Interviewer: The target is a bacterial cupin type-2 domain-containing protein: MAHDDVPVVTRAGEEDRSTGQSGGAIRISGVSIQHTPATKLWFGQVSNSPGYRSFPHHHGEAETGGYVLRGKGRIYFGEGYRQWLDMSEGDWVFVPPFMPHVEANMSTTDDLVWLTARTPENIVVNLDDVDDDTLEGYARA

The starting antibody Fv, numbered sequentially along each chain, is: VH: EVQLVESGGGLVQPGGSLRLSCAASGFTFSPRRMNWVRQAPGKGLEWVSWISYDSKYIYYADSVKGRFTISRDNAKNSLSLQMNSLRDEDTAVYYCARSPDSEDFNDMDVWGQGTTVTVSS VL: DIQMTQSPSSVSASVGDRVTITCRASQGIYRSLAWYQQKPGKAPKFLIYAASRLQSGVPSRFSGSGSGTDFTLTISSLQPEDFATYYCLQIKSDPLTFGGGTKVEIK

The two are predicted to dock like this:
Amino acid sequence: MAHDDVPVVTRAGEEDRSTGQSGGAIRISGVSIQHTPATKLWFGQVSNSPGYRSFPHHHGEAETGGYVLRGKGRIYFGEGYRQWLDMSEGDWVFVPPFMPHVEANMSTTDDLVWLTARTPENIVVNLDDVDDDTLEGYARA
Amino acid sequence: EVQLVESGGGLVQPGGSLRLSCAASGFTFSPRRMNWVRQAPGKGLEWVSWISYDSKYIYYADSVKGRFTISRDNAKNSLSLQMNSLRDEDTAVYYCARSPDSEDFNDMDVWGQGTTVTVSS
Amino acid sequence: DIQMTQSPSSVSASVGDRVTITCRASQGIYRSLAWYQQKPGKAPKFLIYAASRLQSGVPSRFSGSGSGTDFTLTISSLQPEDFATYYCLQIKSDPLTFGGGTKVEIK
Repeated sequence: MAHDDVPVVTRAGEEDRSTGQSGGAIRISGVSIQHTPATKLWFGQVSNSPGYRSFPHHHGEAETGGYVLRGKGRIYFGEGYRQWLDMSEGDWVFVPPFMPHVEANMSTTDDLVWLTARTPENIVVNLDDVDDDTLEGYARA
Repeated sequence: EVQLVESGGGLVQPGGSLRLSCAASGFTFSPRRMNWVRQAPGKGLEWVSWISYDSKYIYYADSVKGRFTISRDNAKNSLSLQMNSLRDEDTAVYYCARSPDSEDFNDMDVWGQGTTVTVSS
Repeated sequence: DIQMTQSPSSVSASVGDRVTITCRASQGIYRSLAWYQQKPGKAPKFLIYAASRLQSGVPSRFSGSGSGTDFTLTISSLQPEDFATYYCLQIKSDPLTFGGGTKVEIK
């Protein structure tokens, strides 16, 4: 059978928390191929601690949508990661396929919490790191 | 191209110690979750341990907890397994294995060729 | 801990045969399951992730199916290079656990 014919609810607190955890990011999956009948959609919540930033990465063929629940973030992109856009509570974000970027929590005191969705699946391709000094306005906590 | 190369295996008496190393090349090592998996002679695969990219999260199989210590050095692209208080049942080929870049998948997409540890009285 | 029970423990088949290997989890794991192939004296090779997704470079004669507790690896037309031992791995929860393996022998 390719799929269930009925909706599924992942209850609060029952999200998939078995994903890799790191010292600066907590990721939980509410909708994923591993947790639900979904085959073309990933949807989860990411909490980034103060001063966190990602490695440079892209999402392959996947498109990414985001919504900021709480806090202030920045996405660095473009050649040398010299371009950036801020995002804050209530903002919506789109990241195109194959776009190298770094997301950062711009606060050294408060969490950044955002929802993220990816289609067709949660693809991450990590790239070579950069010095913190490359990232305009970023401060490690 | 993408390679994991284990070293440090050998013959050791029960109660002894060995340190295994795994050298990584051909990919960006530092963001990757890394694993040790072992296989006793003629037996199946047994997961031993994994370590997060920043070393803040570490898990061990019950059979090795308290005796084995996983560690990594991201500047040197290396993974290590310190094995103390070795027992006959620790005799195995030990594999270093990389997890994918995916945030959802904690499986192992690239493996080394293994290094053999023999614990013999 | 989640126990993974693989069956059969071994199977003999001819080139061209359809081969089916099953893996059962002691509790629900949705699709948090991988399949590996291991040839004698070699490291395991990653075949399938998320129960049904083929890893890059894996021949299309391999397929995976299932969700929840019951999973199947199928080789639609067995080739001489497919003799190996096959393992499932659950990644739902720590400790990660492999099935006991299924040895596929070519007649």

Designer: Every structure and every effect on binding here is a model's prediction, not a measurement.

Interviewer: What does heavy-chain D54N, in CDR-H2, do?

Designer: It makes the antibody less likely to bind, by the model. The mutation removes a negative charge while keeping nearly the same shape. Neither version is placed reliably on the target, so contacts cannot explain the difference. The starting design remains the running best.

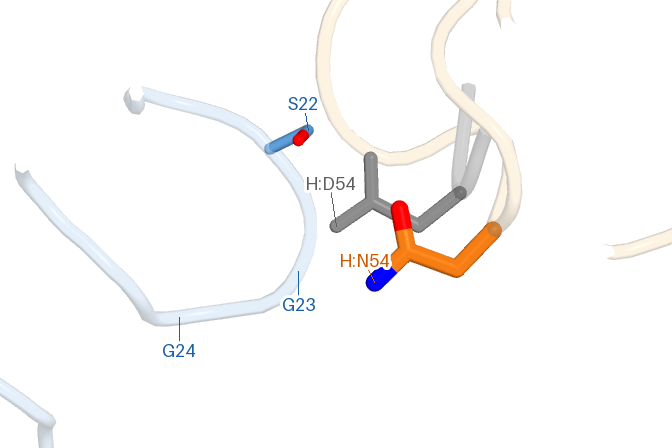
Heavy-chain D54N, with the old side chain in gray, the new one in orange, and target S22, G23 and G24 in blue. The close-ups each come from a single predicted structure, whose polar contacts are dashed; the text goes by what most predictions agree on, which may be fewer bonds.

Interviewer: And light-chain S32Y, in CDR-L1?

Designer: That is expected to enhance affinity greatly. The antibody now has a well-defined placement, with the tyrosine hydrogen-bonding to target D16 and H35 and lying against both of them and Q34. Its ring and hydroxyl probably span a gap that serine is too short to cross. This design becomes the running best.

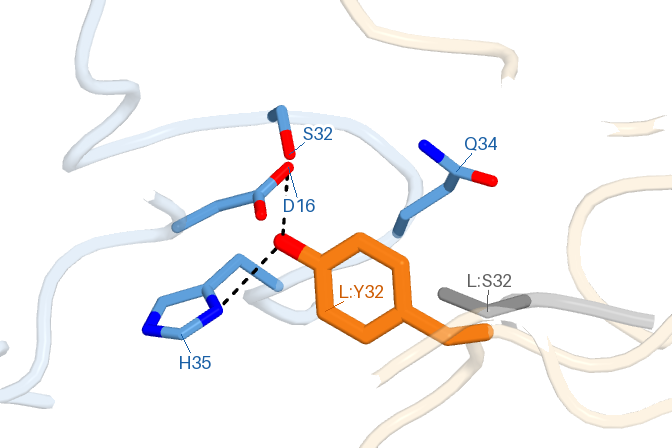
Light-chain S32Y, shown with target D16, S32, Q34 and H35.

Interviewer: How about heavy-chain D104Y, in CDR-H3?

Designer: It is predicted to be very harmful. The aspartate hydrogen-bonds to target S29 and W42, rests against W42, and has a backbone hydrogen bond to Q34. With tyrosine, the model finds no convincing complex. Although the aspartate lies near the like charge of target D16, its compact polar fit seems to outweigh that repulsion, and it stays.

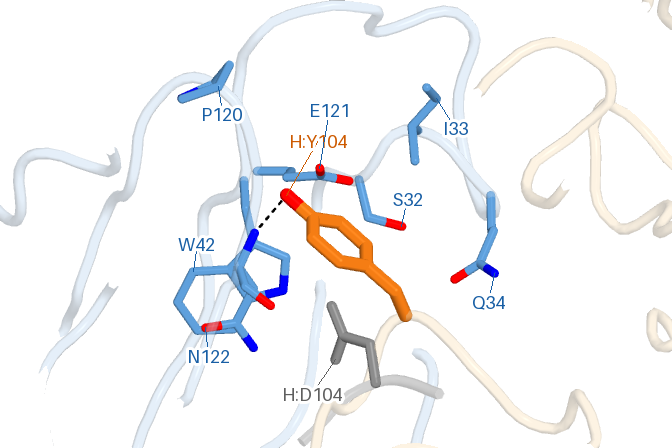
Heavy-chain D104Y among target residues including Q34, W42, E121 and N122.

Interviewer: What happens with light-chain Y32N?

Designer: The design is less likely to bind than the running best, by the model. Asparagine still touches target Q34 but loses the hydrogen bonds and packing with D16 and H35. A new contact between light-chain R31 and target I33 does not make up for that. Polarity alone appears insufficient without tyrosine's reach, so tyrosine is kept.

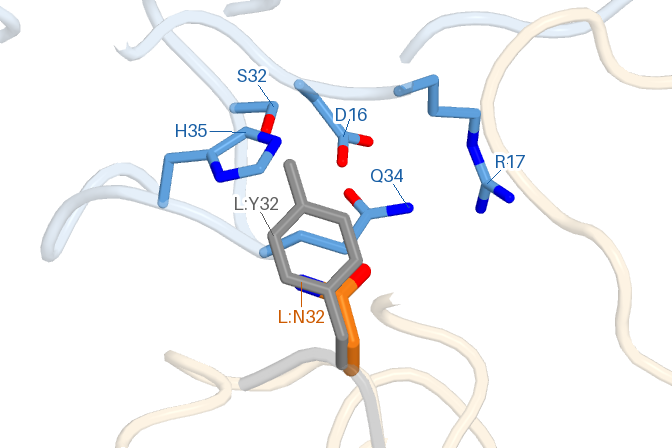
Light-chain Y32N beside target D16, R17, S32, Q34 and H35.

Interviewer: What about heavy-chain D101T, in CDR-H3?

Designer: It is expected to reduce affinity sharply. The aspartate sits against target V124 and N126, hydrogen-bonding to both the backbone and side chain of N126. With threonine, the antibody's placement becomes uncertain. A shorter, branched side chain probably cannot reproduce the carboxylate's bonds. The aspartate remains.

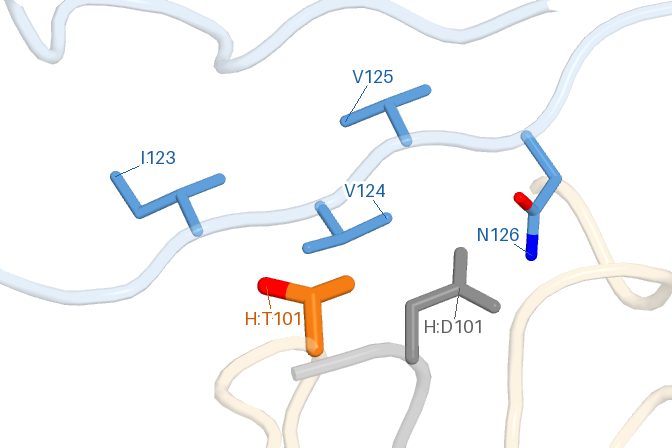
Heavy-chain D101T alongside target I123, V124, V125 and N126.

Interviewer: How does light-chain Y30G, in CDR-L1, fare?

Designer: By the model, it is far less likely to bind. The tyrosine leans on target H35, and with glycine there is no dependable docking. Removing the side chain takes away that surface and may also loosen the loop carrying light-chain Y32. The mutation is dropped.

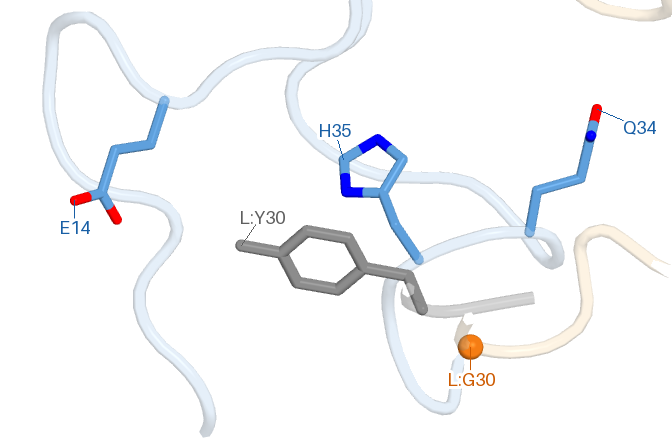
Light-chain Y30G with target E14, Q34 and H35.

Interviewer: And light-chain R31Q+Y32S, in the same loop?

Designer: The pair is predicted to be very harmful, and neither mutation is kept. Light-chain R31 lies against target Q34, pairs with it backbone to backbone, and hydrogen-bonds to the backbone of T36. Light-chain Y32 supplies the bonds to target D16 and H35. The double mutant has no reliable placement. Returning to the starting serine could be enough to explain that, but this design cannot separate the two effects.

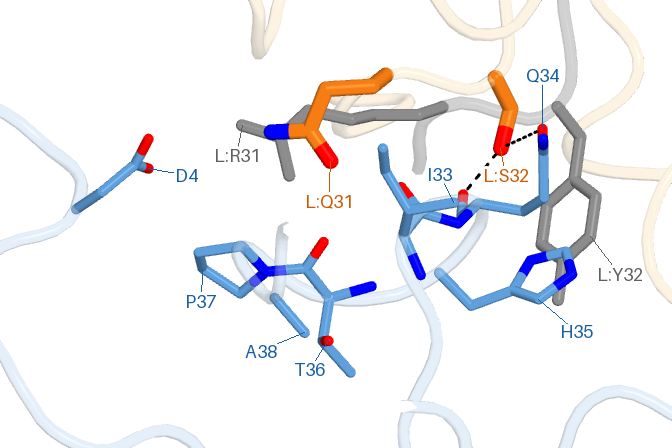
Light-chain R31Q+Y32S, with target D4 and the stretch from I33 to A38.

Interviewer: What comes of heavy-chain S30K, in CDR-H1?

Designer: It is predicted to be helpful. Lysine preserves the contact that serine makes with target F55 and adds a salt bridge to D129. The gain plausibly comes from a long, positive side chain reaching an acidic loop without sacrificing packing. The running best now carries heavy-chain S30K and light-chain S32Y.

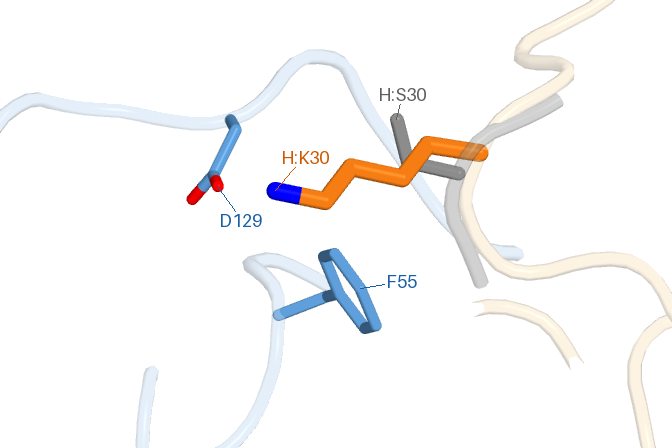
Heavy-chain S30K next to target F55 and D129.

Interviewer: What does heavy-chain S102Q, in CDR-H3, do?

Designer: It makes binding much less likely, by the model. Serine hydrogen-bonds to the backbone and side chain of target N122 and nestles against V124. With glutamine, the model cannot settle on a complex. Glutamine can also form hydrogen bonds, but it is probably too long for so close an approach. Serine stays.

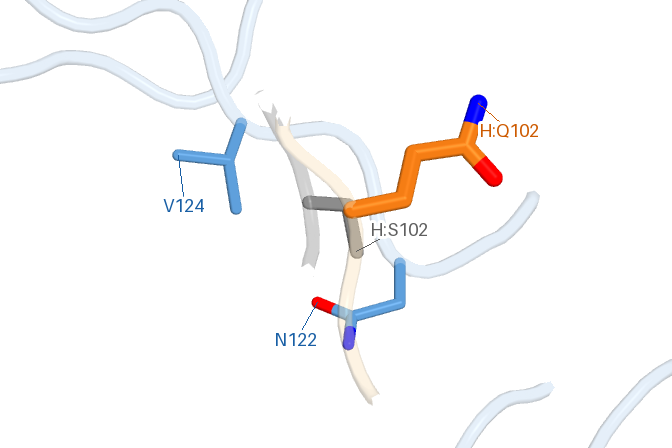
Heavy-chain S102Q, with the variant laid onto the earlier design's pose, near target N122 and V124.

Interviewer: How about heavy-chain D54R+Y57F, both in CDR-H2?

Designer: Together they are expected to reduce affinity greatly. The aspartate hydrogen-bonds to the backbone of target G23, and the tyrosine covers Q21 and S22. The mutant has no trustworthy placement. Arginine reverses the charge and adds bulk, while phenylalanine removes a hydroxyl. The earlier heavy-chain D54N result also suggests that aspartate is preferred, but either mutation could be responsible here. Both are discarded.

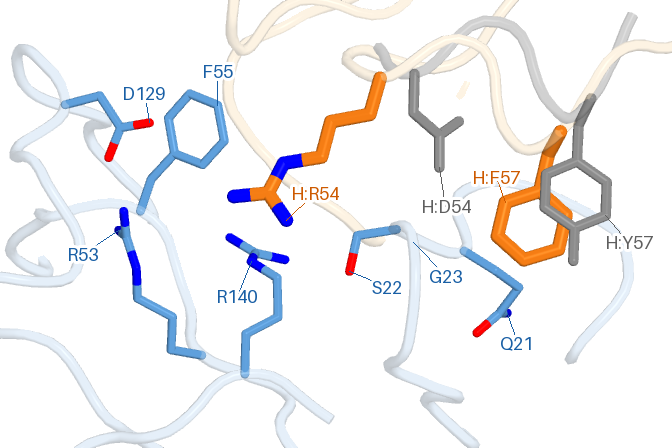
Heavy-chain D54R+Y57F amid target residues including Q21, S22, G23 and F55.

Interviewer: And heavy-chain S102K?

Designer: That is predicted to be strongly harmful. Lysine trades serine's contacts with target N122 and V124 for a salt bridge to E121, and the antibody shifts. Heavy-chain E103 picks up target V124, but heavy-chain K30 loses its bridge to target D129, and heavy-chain Y57 leaves target Q21 and S22. As with glutamine, length seems to be the problem: one new ion pair comes at the expense of contacts in other loops. Serine is retained.

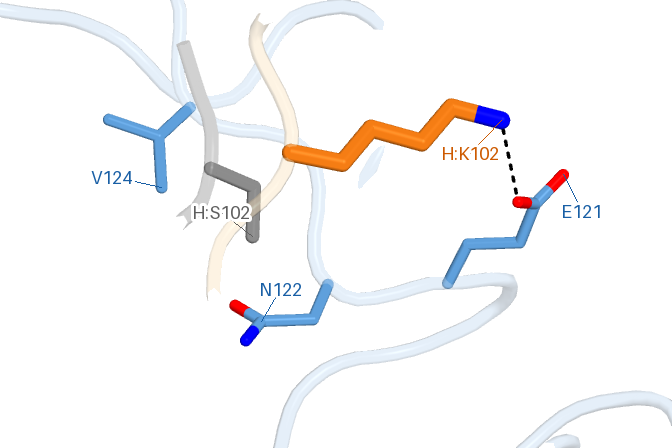
Heavy-chain S102K with target E121, N122 and V124.

Interviewer: What happens with light-chain R53F, in CDR-L2?

Designer: The design is far less likely to bind, by the model. Arginine rests on target I33, hydrogen-bonds to the backbone of T39 and forms a salt bridge with E121. Phenylalanine can make neither polar interaction, and the antibody docks differently, with the ring against target G23. Arginine probably helps set the orientation, and it stays.

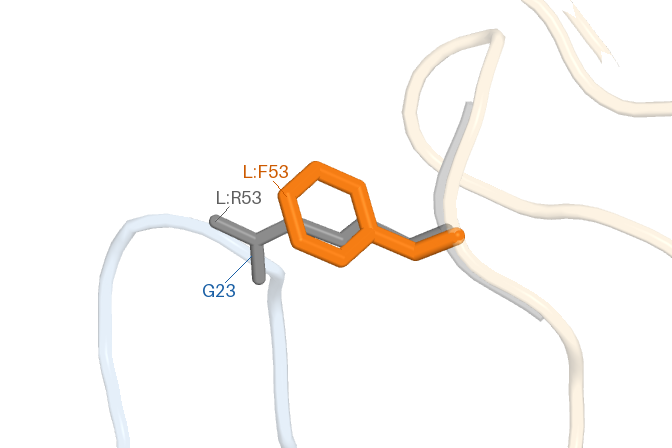
Light-chain R53F, with the old binder laid onto the new pose, beside target G23.

Interviewer: What about light-chain Y30L?

Designer: It is predicted to be harmless, about level with the running best. Leucine contacts target H35 just as tyrosine does. Taken with the glycine result, this suggests that the position needs some hydrophobic bulk, but not necessarily a ring or hydroxyl. With no clear gain, the running best keeps tyrosine.

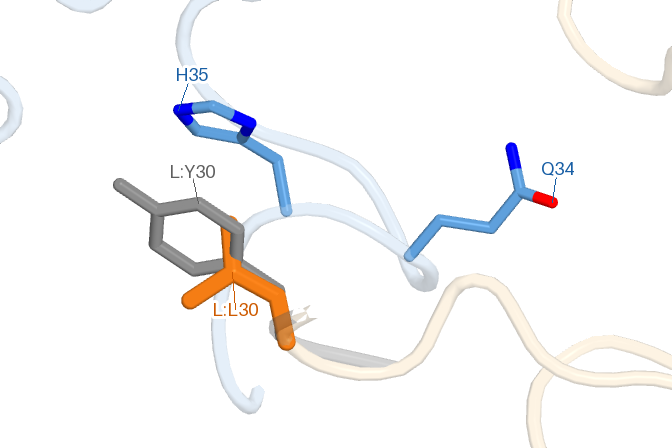
Light-chain Y30L near target Q34 and H35.

Interviewer: How does light-chain R31L fare?

Designer: It is expected to reduce affinity severely. In the running best, arginine touches target Q34 and P37 and hydrogen-bonds to the backbones of Q34 and T36. With leucine, no clear binding arrangement emerges. Leucine could in principle keep a backbone-to-backbone bond, so the loss probably reflects arginine's length and polar tip. Arginine is kept.

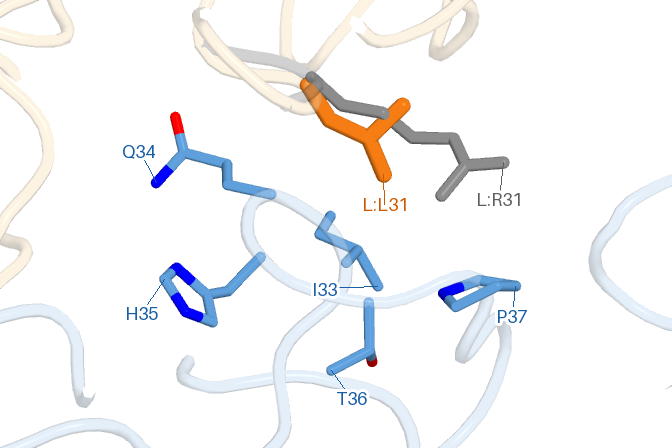
Light-chain R31L, with the variant laid onto the earlier design's pose, along target I33 to P37.

Interviewer: And heavy-chain T28I+K56E, in CDR-H1 and CDR-H2?

Designer: This design is more likely to bind, by the model. Isoleucine gives up threonine's hydrogen bond to target D128 and instead lies against L127 and D128. Glutamate touches target G23 as lysine does, so the contacts reveal no effect of the charge reversal. The added hydrophobic packing may help, but neither mutation is tested alone. Both are carried forward.

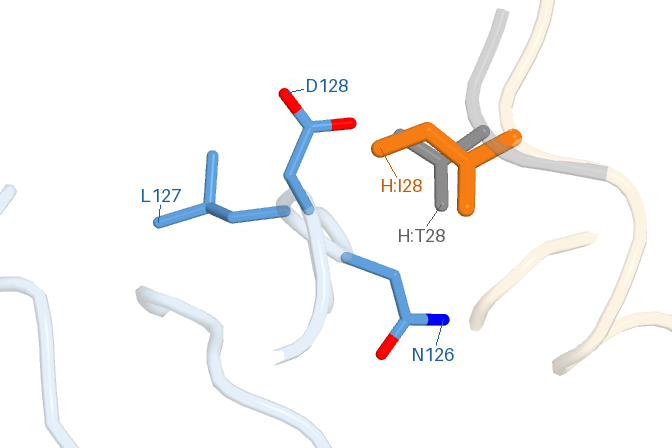
Heavy-chain T28I with target N126, L127 and D128.

Interviewer: Which design is best overall?

Designer: The one combining light-chain S32Y with heavy-chain T28I+S30K+K56E. By the model, it is far more likely to bind than the start, and its interface is predicted with confidence. Its sequence is: VH: EVQLVESGGGLVQPGGSLRLSCAASGFIFKPRRMNWVRQAPGKGLEWVSWISYDSEYIYYADSVKGRFTISRDNAKNSLSLQMNSLRDEDTAVYYCARSPDSEDFNDMDVWGQGTTVTVSS VL: DIQMTQSPSSVSASVGDRVTITCRASQGIYRYLAWYQQKPGKAPKFLIYAASRLQSGVPSRFSGSGSGTDFTLTISSLQPEDFATYYCLQIKSDPLTFGGGTKVEIK

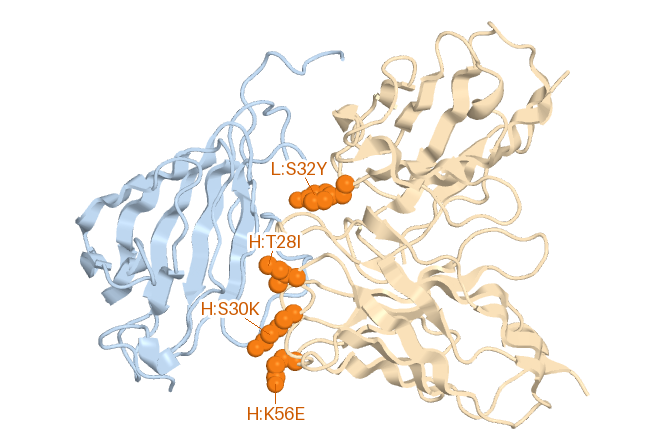
The whole final complex, with the target in pale blue, the binder in pale orange, and side chains that differ from the start as orange spheres.

Interviewer: So what does this target want from a binder?

Designer: The predictions favor a close fit around target I33 to P37. That means tyrosine at light-chain 32 to reach target D16 and H35, and a substantial side chain, tyrosine or leucine, at light-chain 30. They also favor arginines at light-chain 31 and 53, which bond to the target's backbone and, in the final design, pair with its D4 and E121 respectively.

In CDR-H3, they favor short polar side chains: heavy-chain D101 for target N126, heavy-chain S102 for target N122, and heavy-chain D104 for target S29 and W42. Elsewhere they support heavy-chain K30 opposite target D129, keeping heavy-chain D54 and Y57 along target Q21 to G23, and heavy-chain I28 and E56 taken together.

They argue against lengthening heavy-chain 102, swapping the CDR-H3 contact aspartates for differently shaped residues, stripping bulk from the CDR-L1 tyrosine positions, or replacing either light-chain arginine with a hydrophobic residue. A new salt bridge appears worthwhile only when the surrounding contacts survive.